Biochemist: Which surface of the target, a DUF4262 domain-containing protein, does the binder cover?

Structural biologist: Its N-terminal helix, a strand with the loop that follows, and a helical stretch later in the chain. All structures here are models, so every effect on binding is a prediction.

Biochemist: The target is: MRDIDDFLRRQDQIIDTTGWAVTHVLPTDDDPDTTAPFAYTVGLTAHDYPELIAAGLPPEVAHSLLNDLARRVYDKAERFAHGQSISDLIAGYDAVIIDGPPTDELLPAMAINRYGRDQIRLQQMVRPDQKGRFPWDNGYSFDPHAQPLIAQL

The starting 82-residue minibinder is: MSEKKKFLEEIKEVAKGKDKEEAREKIFNLTYEFVKKKLKVEDLEKAKERIKKIFEKLPGERLENVVLVILAIFISLRSYKQ

Backbone model:
């Protein structure tokens, strides 16, 4: 489905019904092969919370993890701090939440369009490598461009 | 160098122009042509109107940032799954 009005209408319906929608940004043919896919929520801003974003994950995985986190925020009033470790999201691993602004690589365009740039804050769920190391750790084994970050710890 | 990167560099150069209304008009036209030619949208008339509305919604924003929002919206549309 590529009708922009239908896309926007369906997103509005999901946000109105659920409280947020997850938007996926996949690399295009024109992008470098190393371009990371990412996904983010649209809707949490209206409830005084940053939109959630994840990069460098398969879309289905990002979708599941962002919905899990968004449900904790929206339905359970859970809030995450910058640098907070989450041990019950990814089986066998900790994830870390970081706060930061939108970047050129991680631009939540649908949220900016809906709420205005000045209203947008982001929290990124950062995944570790297979040994539990994060991009800011010595010995992190993945290409840093595979998971661009909105901030540093 | 990707065509997207070349396009964005051109936008940055045009945005430096002293005549802000002329720069805005040029950037609108360049952005519409990029969306039309490279992003394969199905309804060009609706795409043009949407681009116009985004410029109107973000009047205080730097023109190159408005273009980034427009591109990301149309890229998201191509990637859209329900």
């Amino acid at each position: 489905m590529r009708d922009i009005d239908d896309f926007l209408r369906r997103q509005d319906q999901i946000i109105d019904t659920t409280g947020w929608a997850v938007t996926h940004v996949l690399p295009t043919d024109d992008d470098p092969d190393t371009t990371a896919p990412f996904a983010y929520t649209v809707g949490l801003t209206a409830h005084d919370y940053p939109e959630l974003i994840a990069a460098g994950l398969p879309p289905e995985v990002a979708h599941s993890l962002l919905n899990d986190l968004a449900r904790r925020v929206y339905d359970k009033a859970e809030r995450f701090a910058h640098g907070q470790s989450i041990s019950d999201l990814i089986a066998g691993y900790d994830a870390v939440i970081i706060d930061g602004p939108p970047t050129d690589e991680l631009l939540p365009a649908m949220a900016i369009n809906r709420y205005g740039r000045d209203q947008i804050r982001l929290q990124q769920m950062v995944r570790p490598d297979q040994k539990g190391r994060f991009p800011w750790d010595n010995g992190y084994s993945f290409d840093p461009h595979a998971q661009p970050l909105i901030a540093q710890l | 160098m990707s065509e997207k990167k070349k396009f964005l560099e051109e936008i940055k150069e045009v945005a430096k122009g002293k005549d802000k209304e002329e720069a805005r008009e040029k950037i609108f036209n360049l952005t519409y042509e990029f969306v039309k030619k490279k992003l394969k949208v199905e309804d060009l008339e609706k795409a043009k109107e949407r681009i116009k509305k985004i410029f109107e919604k973000l009047p205080g924003e730097r023109l190159e940032n408005v273009v980034l929002v427009i591109l990301a919206i149309f890229i998201s549309l191509r990637s859209y799954k329900q």

The best design so far serves as each mutant's parent. Initially it has no reliable placement, so no contacts to assign. What's the predicted outcome of serine 2 to glycine, isoleucine 54 to leucine and lysine 57 to proline?

Structural biologist: A reduction, so the parent stays. The mutant cannot be placed either; proline may disturb the binder's third helix.

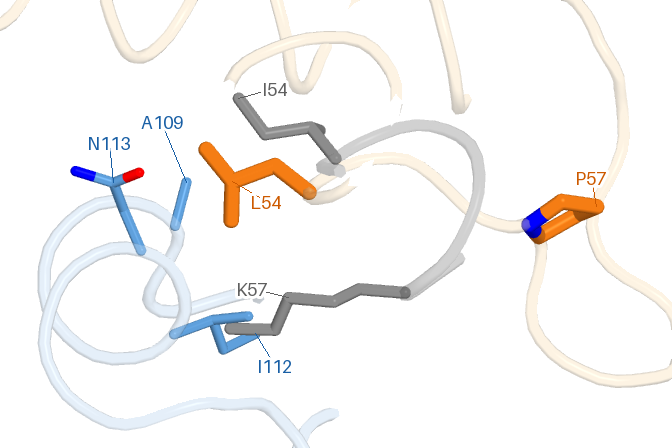
Isoleucine 54 to leucine and lysine 57 to proline near target Ala109, Ile112 and Asn113, with the old binder overlaid on the new pose (old side chains gray, new orange, target blue). The close-ups each come from a single predicted structure, whose polar contacts are dashed; the text follows the consensus of the predictions, so the two can differ.

Biochemist: Isoleucine 73 to phenylalanine, in that unplaced binder's fourth helix: keep or toss?

Structural biologist: Keep; predicted binding improves greatly. Phe73 lies against target Ile4, Leu8, Met110 and Asn113. Its broad ring probably anchors the binder by spanning this mostly hydrophobic patch.

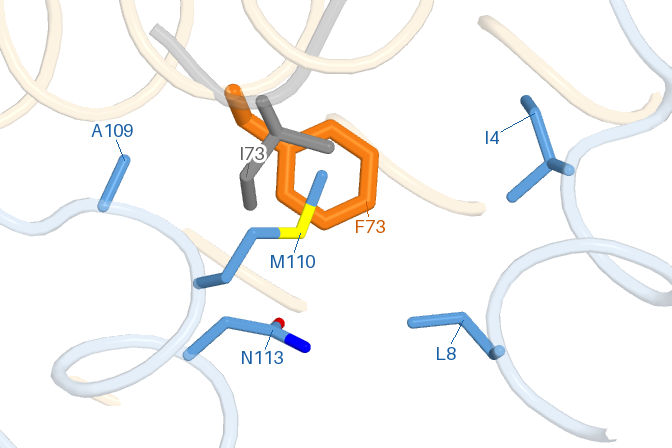
Isoleucine 73 to phenylalanine, with target Ile4, Leu8, Met110 and Asn113.

Biochemist: Binder Lys46 forms salt bridges with target Asp3 and Asp5. Does lysine 46 to glutamate, with phenylalanine 73 to valine, gain or lose affinity?

Structural biologist: It loses much predicted affinity, and we discard it. No dependable pose remains. Either the reversed charge or the missing ring could be responsible.

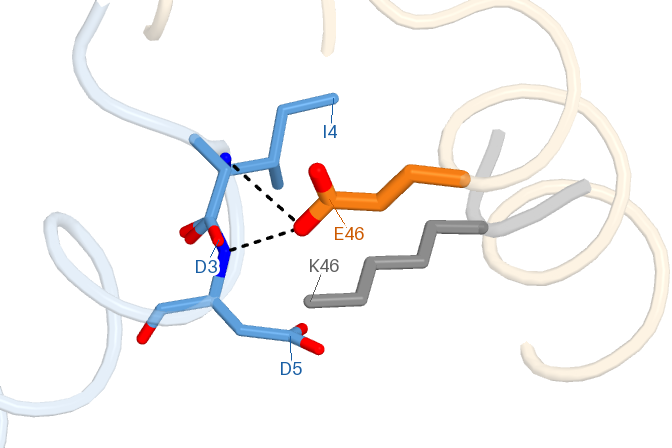
Lysine 46 to glutamate, with target Asp3, Ile4 and Asp5.

Biochemist: Does phenylalanine 73 to arginine alone, on that hydrophobic patch, reduce affinity?

Structural biologist: Yes, sharply in the prediction, so Phe73 stays. The placement becomes uncertain, probably because burying a charge among nonpolar side chains is costly.

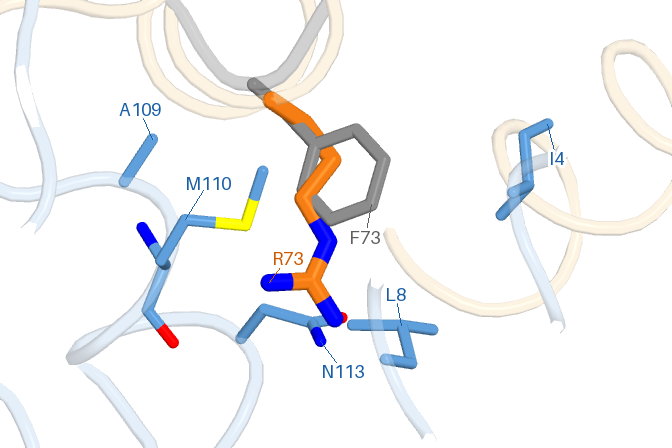
Phenylalanine 73 to arginine, overlaid on the parent's pose, with target Ile4, Leu8 and Met110.

Biochemist: Binder Glu61 grazes target Arg117, and Val69 rests on target Leu107 and Ile112. Should glutamate 61 to glutamine with valine 69 to alanine bind worse?

Structural biologist: Yes, it is predicted far worse than the parent, with no settled pose. Alanine may leave a hydrophobic gap, though the lost charge could also matter.

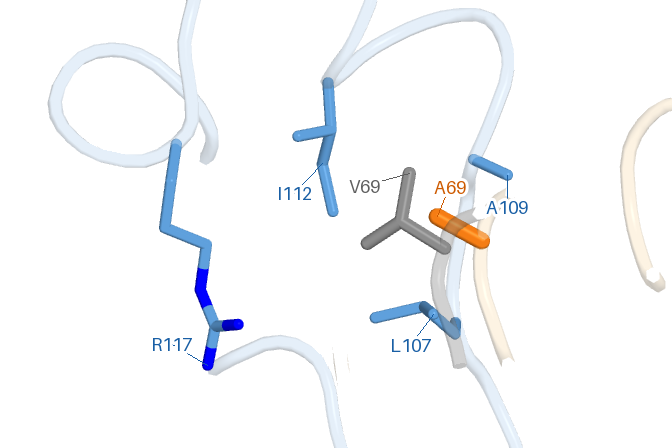
Valine 69 to alanine, with target Leu107, Ala109 and Ile112.

Biochemist: Binder Ala72, like Val69, touches target Leu107. What comes of valine 69 to lysine with alanine 72 to lysine?

Structural biologist: A large predicted reduction; we keep neither. The model cannot place the binder reliably, and long charged side chains plausibly suit this greasy surface poorly.

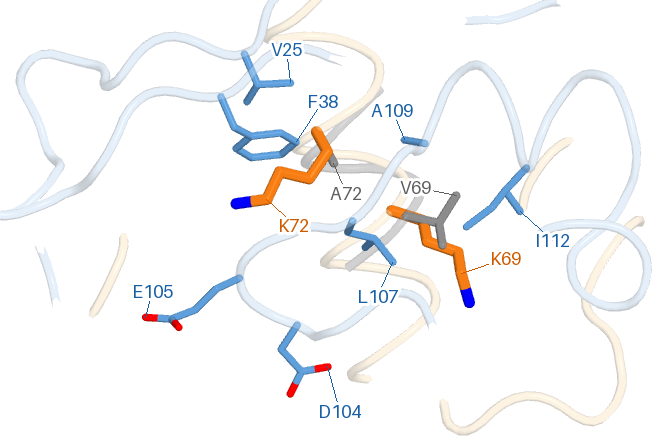
Valine 69 and alanine 72 to lysine, with target Asp104, Leu107 and Ile112.

Biochemist: Leu39, in the binder's second helix, has no consistent target contact. Leucine 39 to phenylalanine: keep or toss?

Structural biologist: Either; predicted binding is about the same, and the parent stands. The ring finds no lasting partner. Elsewhere, binder Lys57 and Ser79 stop packing against target Asn113 and Val25, apparently at little cost.

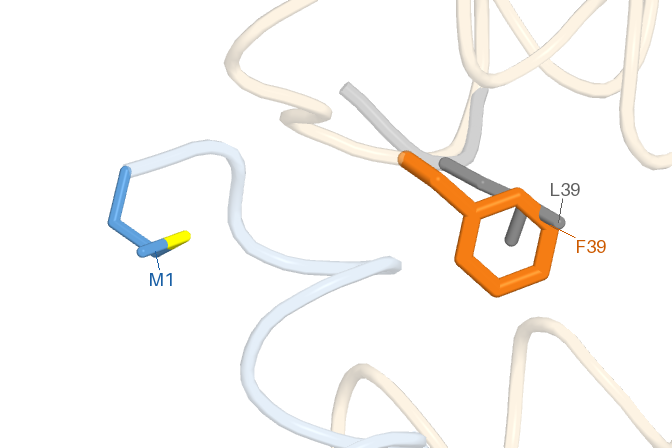
Leucine 39 to phenylalanine, with target Met1.

Biochemist: In the parent, Lys57 hydrogen-bonds to target Asn113's backbone and Phe74 touches target Ile4. Does lysine 57 to histidine with phenylalanine 74 to tyrosine gain or lose affinity?

Structural biologist: It loses heavily in the model and is dropped. Its pose is unreliable. Histidine may lack lysine's reach, or tyrosine's hydroxyl may fit poorly.

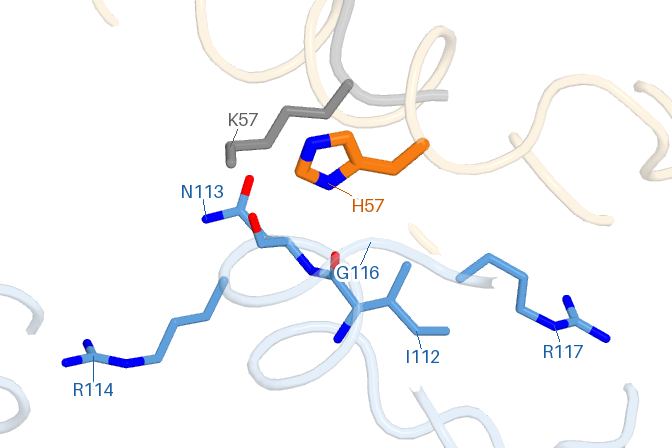
Lysine 57 to histidine, with target Asn113, Arg114 and Gly116.

Biochemist: Does lysine 46 to glutamate alone, replacing the third helix's partner for target Asp3 and Asp5, reduce affinity?

Structural biologist: No, it raises predicted affinity, giving a new parent. Glu46 packs against target Arg2 and Ile4 and hydrogen-bonds to the backbone of Asp3, Ile4 and Asp5. Exposed amides at a helix's start welcome a carboxylate, which likely outweighs repulsion from Asp5. This points to Val73 as the earlier double mutant's problem.

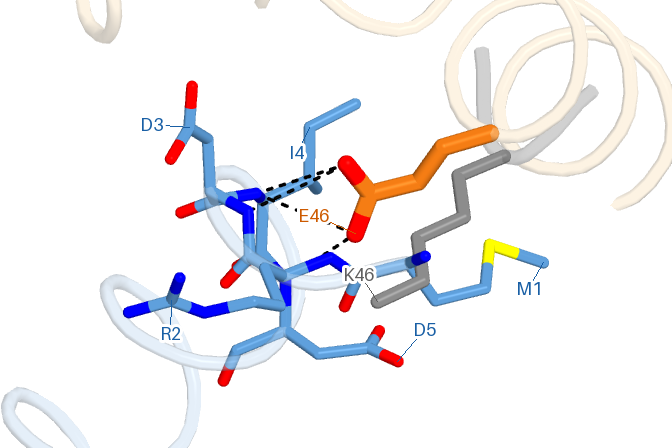
Lysine 46 to glutamate, with target Arg2, Asp3, Ile4 and Asp5.

Biochemist: Binder Lys4 makes a backbone hydrogen bond to target Asp30, Leu77 touches target Ile4, Phe7 and Met110, and Tyr80 touches Phe7 too. Should lysine 4 to arginine, leucine 77 to isoleucine and tyrosine 80 to alanine bind worse?

Structural biologist: No, better in the prediction, and all three carry forward. Those contacts persist, and Arg4 adds a salt bridge to target Asp31. Binder Arg50 also pairs with target Asp5, and binder Gln82 meets target Leu26. Charge pairing may help, but no substitution is isolated.

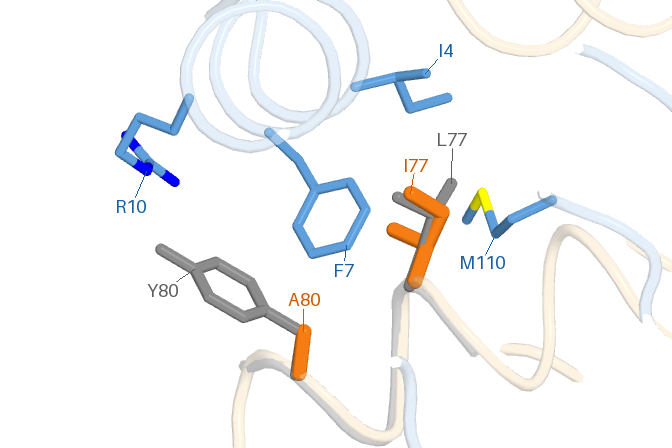
Leucine 77 to isoleucine and tyrosine 80 to alanine, with target Ile4, Phe7 and Met110.

Biochemist: Binder Leu39 now brushes target Thr28, while Ser79 touches target Val25 and Leu26, bonding to the latter's backbone. What follows from leucine 39 to phenylalanine with serine 79 to glutamine?

Structural biologist: A predicted improvement, making this the parent. Gln79 keeps only the Leu26 contacts, and Phe39 has no stable partner. Binder Arg4 and Lys38 gain contacts with target Asp30, while the Arg50 salt bridge and contacts from binder Lys57 and Ala72 lapse. Phe39's earlier neutrality suggests Gln79 helps, though that parent differed.

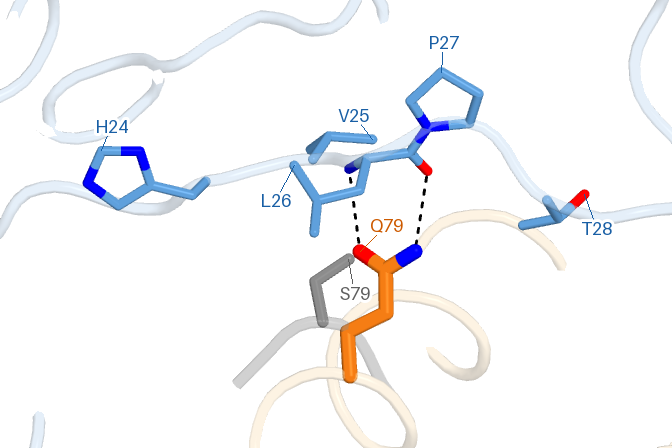
Serine 79 to glutamine, with target Val25, Leu26 and Thr28.

Biochemist: Binder Lys38 pairs with target Asp30, Lys57 bonds to target Arg114's backbone, and Ala72 skims target Leu107 and Ala109. Lysine 38 to glutamine, lysine 57 to arginine and alanine 72 to glycine: keep or toss?

Structural biologist: Toss; predicted binding worsens. Arg57 adds target backbone bonds, but the Lys38 salt bridge goes, as do contacts from binder Arg4, Ile75 and Ile77. The lost charge may hurt, or glycine may loosen the fourth helix.

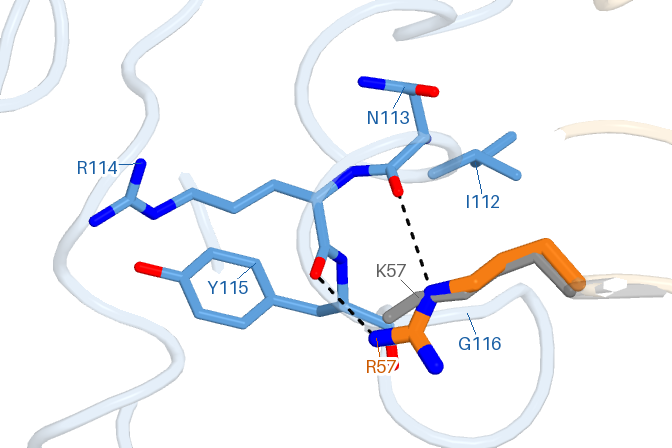
Lysine 57 to arginine, with target Asn113, Arg114 and Tyr115.

Biochemist: In the binder's loops, Val41 has no regular partner and Leu58 lies against target Ile112 and Arg117. Does valine 41 to proline with leucine 58 to asparagine gain or lose affinity?

Structural biologist: It gains predicted affinity and becomes the parent. Asn58 trades packing for a hydrogen bond to target Arg117's backbone, and binder Glu61 and Val69 settle against target Arg117 and Ala109. Pro41 makes no steady contact but may stiffen its loop, so either substitution could contribute.

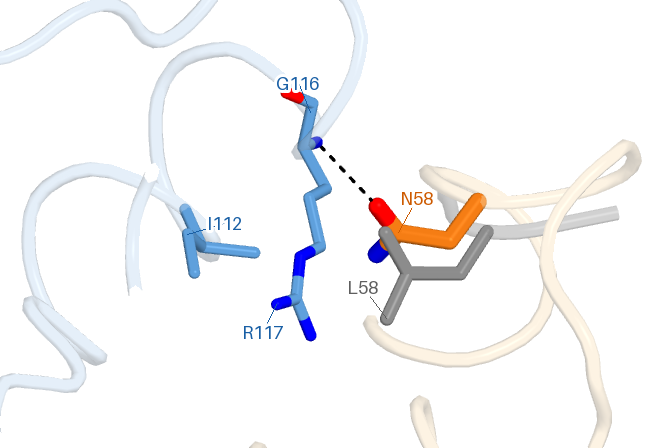
Leucine 58 to asparagine, with target Ile112, Gly116 and Arg117.

Biochemist: Binder Lys57 still bonds to target Arg114's backbone and touches target Tyr115. Does lysine 57 to arginine alone reduce affinity?

Structural biologist: No, predicted affinity hardly changes, and lysine stays. Arginine additionally reaches target Asn113's backbone and Gly116, but either long, basic side chain seems sufficient.

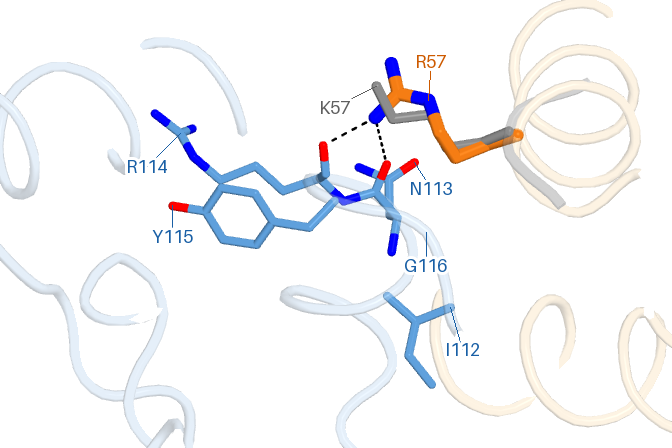
Lysine 57 to arginine, with target Asn113, Arg114, Tyr115 and Gly116.

Biochemist: Binder Val69 covers target Leu107, Ala109 and Ile112, and Phe73 retains its patch. Should valine 69 to threonine with phenylalanine 73 to methionine bind worse?

Structural biologist: Yes, far worse in the model, so we reject it. Thr69 loses target Leu107, Met73 loses target Ile4 and Leu8, and bonds to target Asp30 disappear. New contacts elsewhere apparently cannot offset the thinner hydrophobic packing.

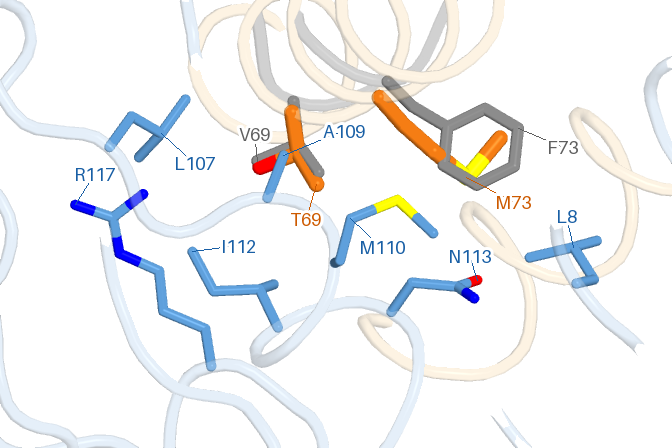
Phenylalanine 73 to methionine and valine 69 to threonine, with target Leu8, Leu107, Met110 and Ile112.

Biochemist: Binder Asn58 and Gln79 bond to the backbone of target Arg117 and Leu26, and Ile75 touches target Thr28. What results from asparagine 58 to leucine, isoleucine 75 to serine and glutamine 79 to tryptophan?

Structural biologist: A large predicted reduction, leaving the parent in place. No trustworthy pose survives. Lost bonds, lost packing or tryptophan's bulk could each contribute.

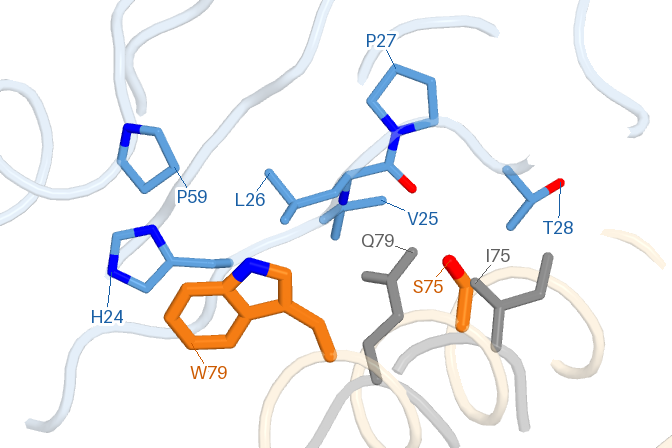
Glutamine 79 to tryptophan and isoleucine 75 to serine, with target Val25, Leu26 and Thr28.

Biochemist: Which design is best overall?

Structural biologist: The mutant that adds Pro41 and Asn58, confidently placed and predicted to bind far better than the start: MSERKKFLEEIKEVAKGKDKEEAREKIFNLTYEFVKKKFKPEDLEEAKERIKKIFEKNPGERLENVVLVILAFFISIRQAKQ

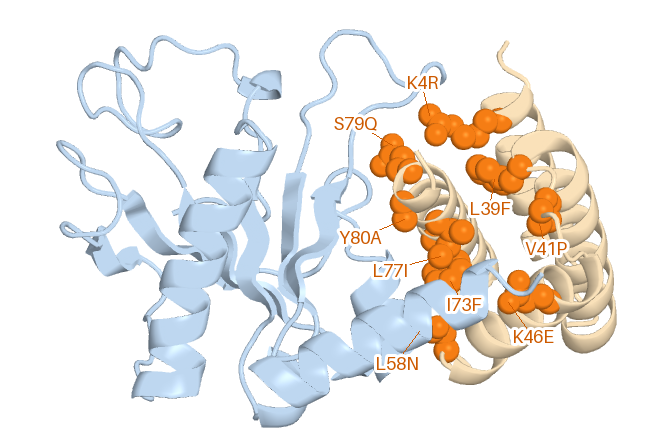
The final complex, with the target pale blue, the binder pale orange and side chains differing from the start as orange spheres.

Biochemist: What does this target want from a binder?

Structural biologist: The predictions favor a hydrophobic fourth helix: Phe73 against target Ile4, Leu8 and Met110, flanked by Val69, Phe74 and Ile77. Around it, they favor Glu46 capping the target's first helix and lysine or arginine at binder position 57. With evidence only from combined substitutions, they also favor binder Asn58 and Gln79 bonding to target backbone, and binder Arg4 and Lys38 facing target Asp30 and Asp31. They argue against charged or smaller residues at binder position 73 and, less directly, against shrinking Val69 or making it polar.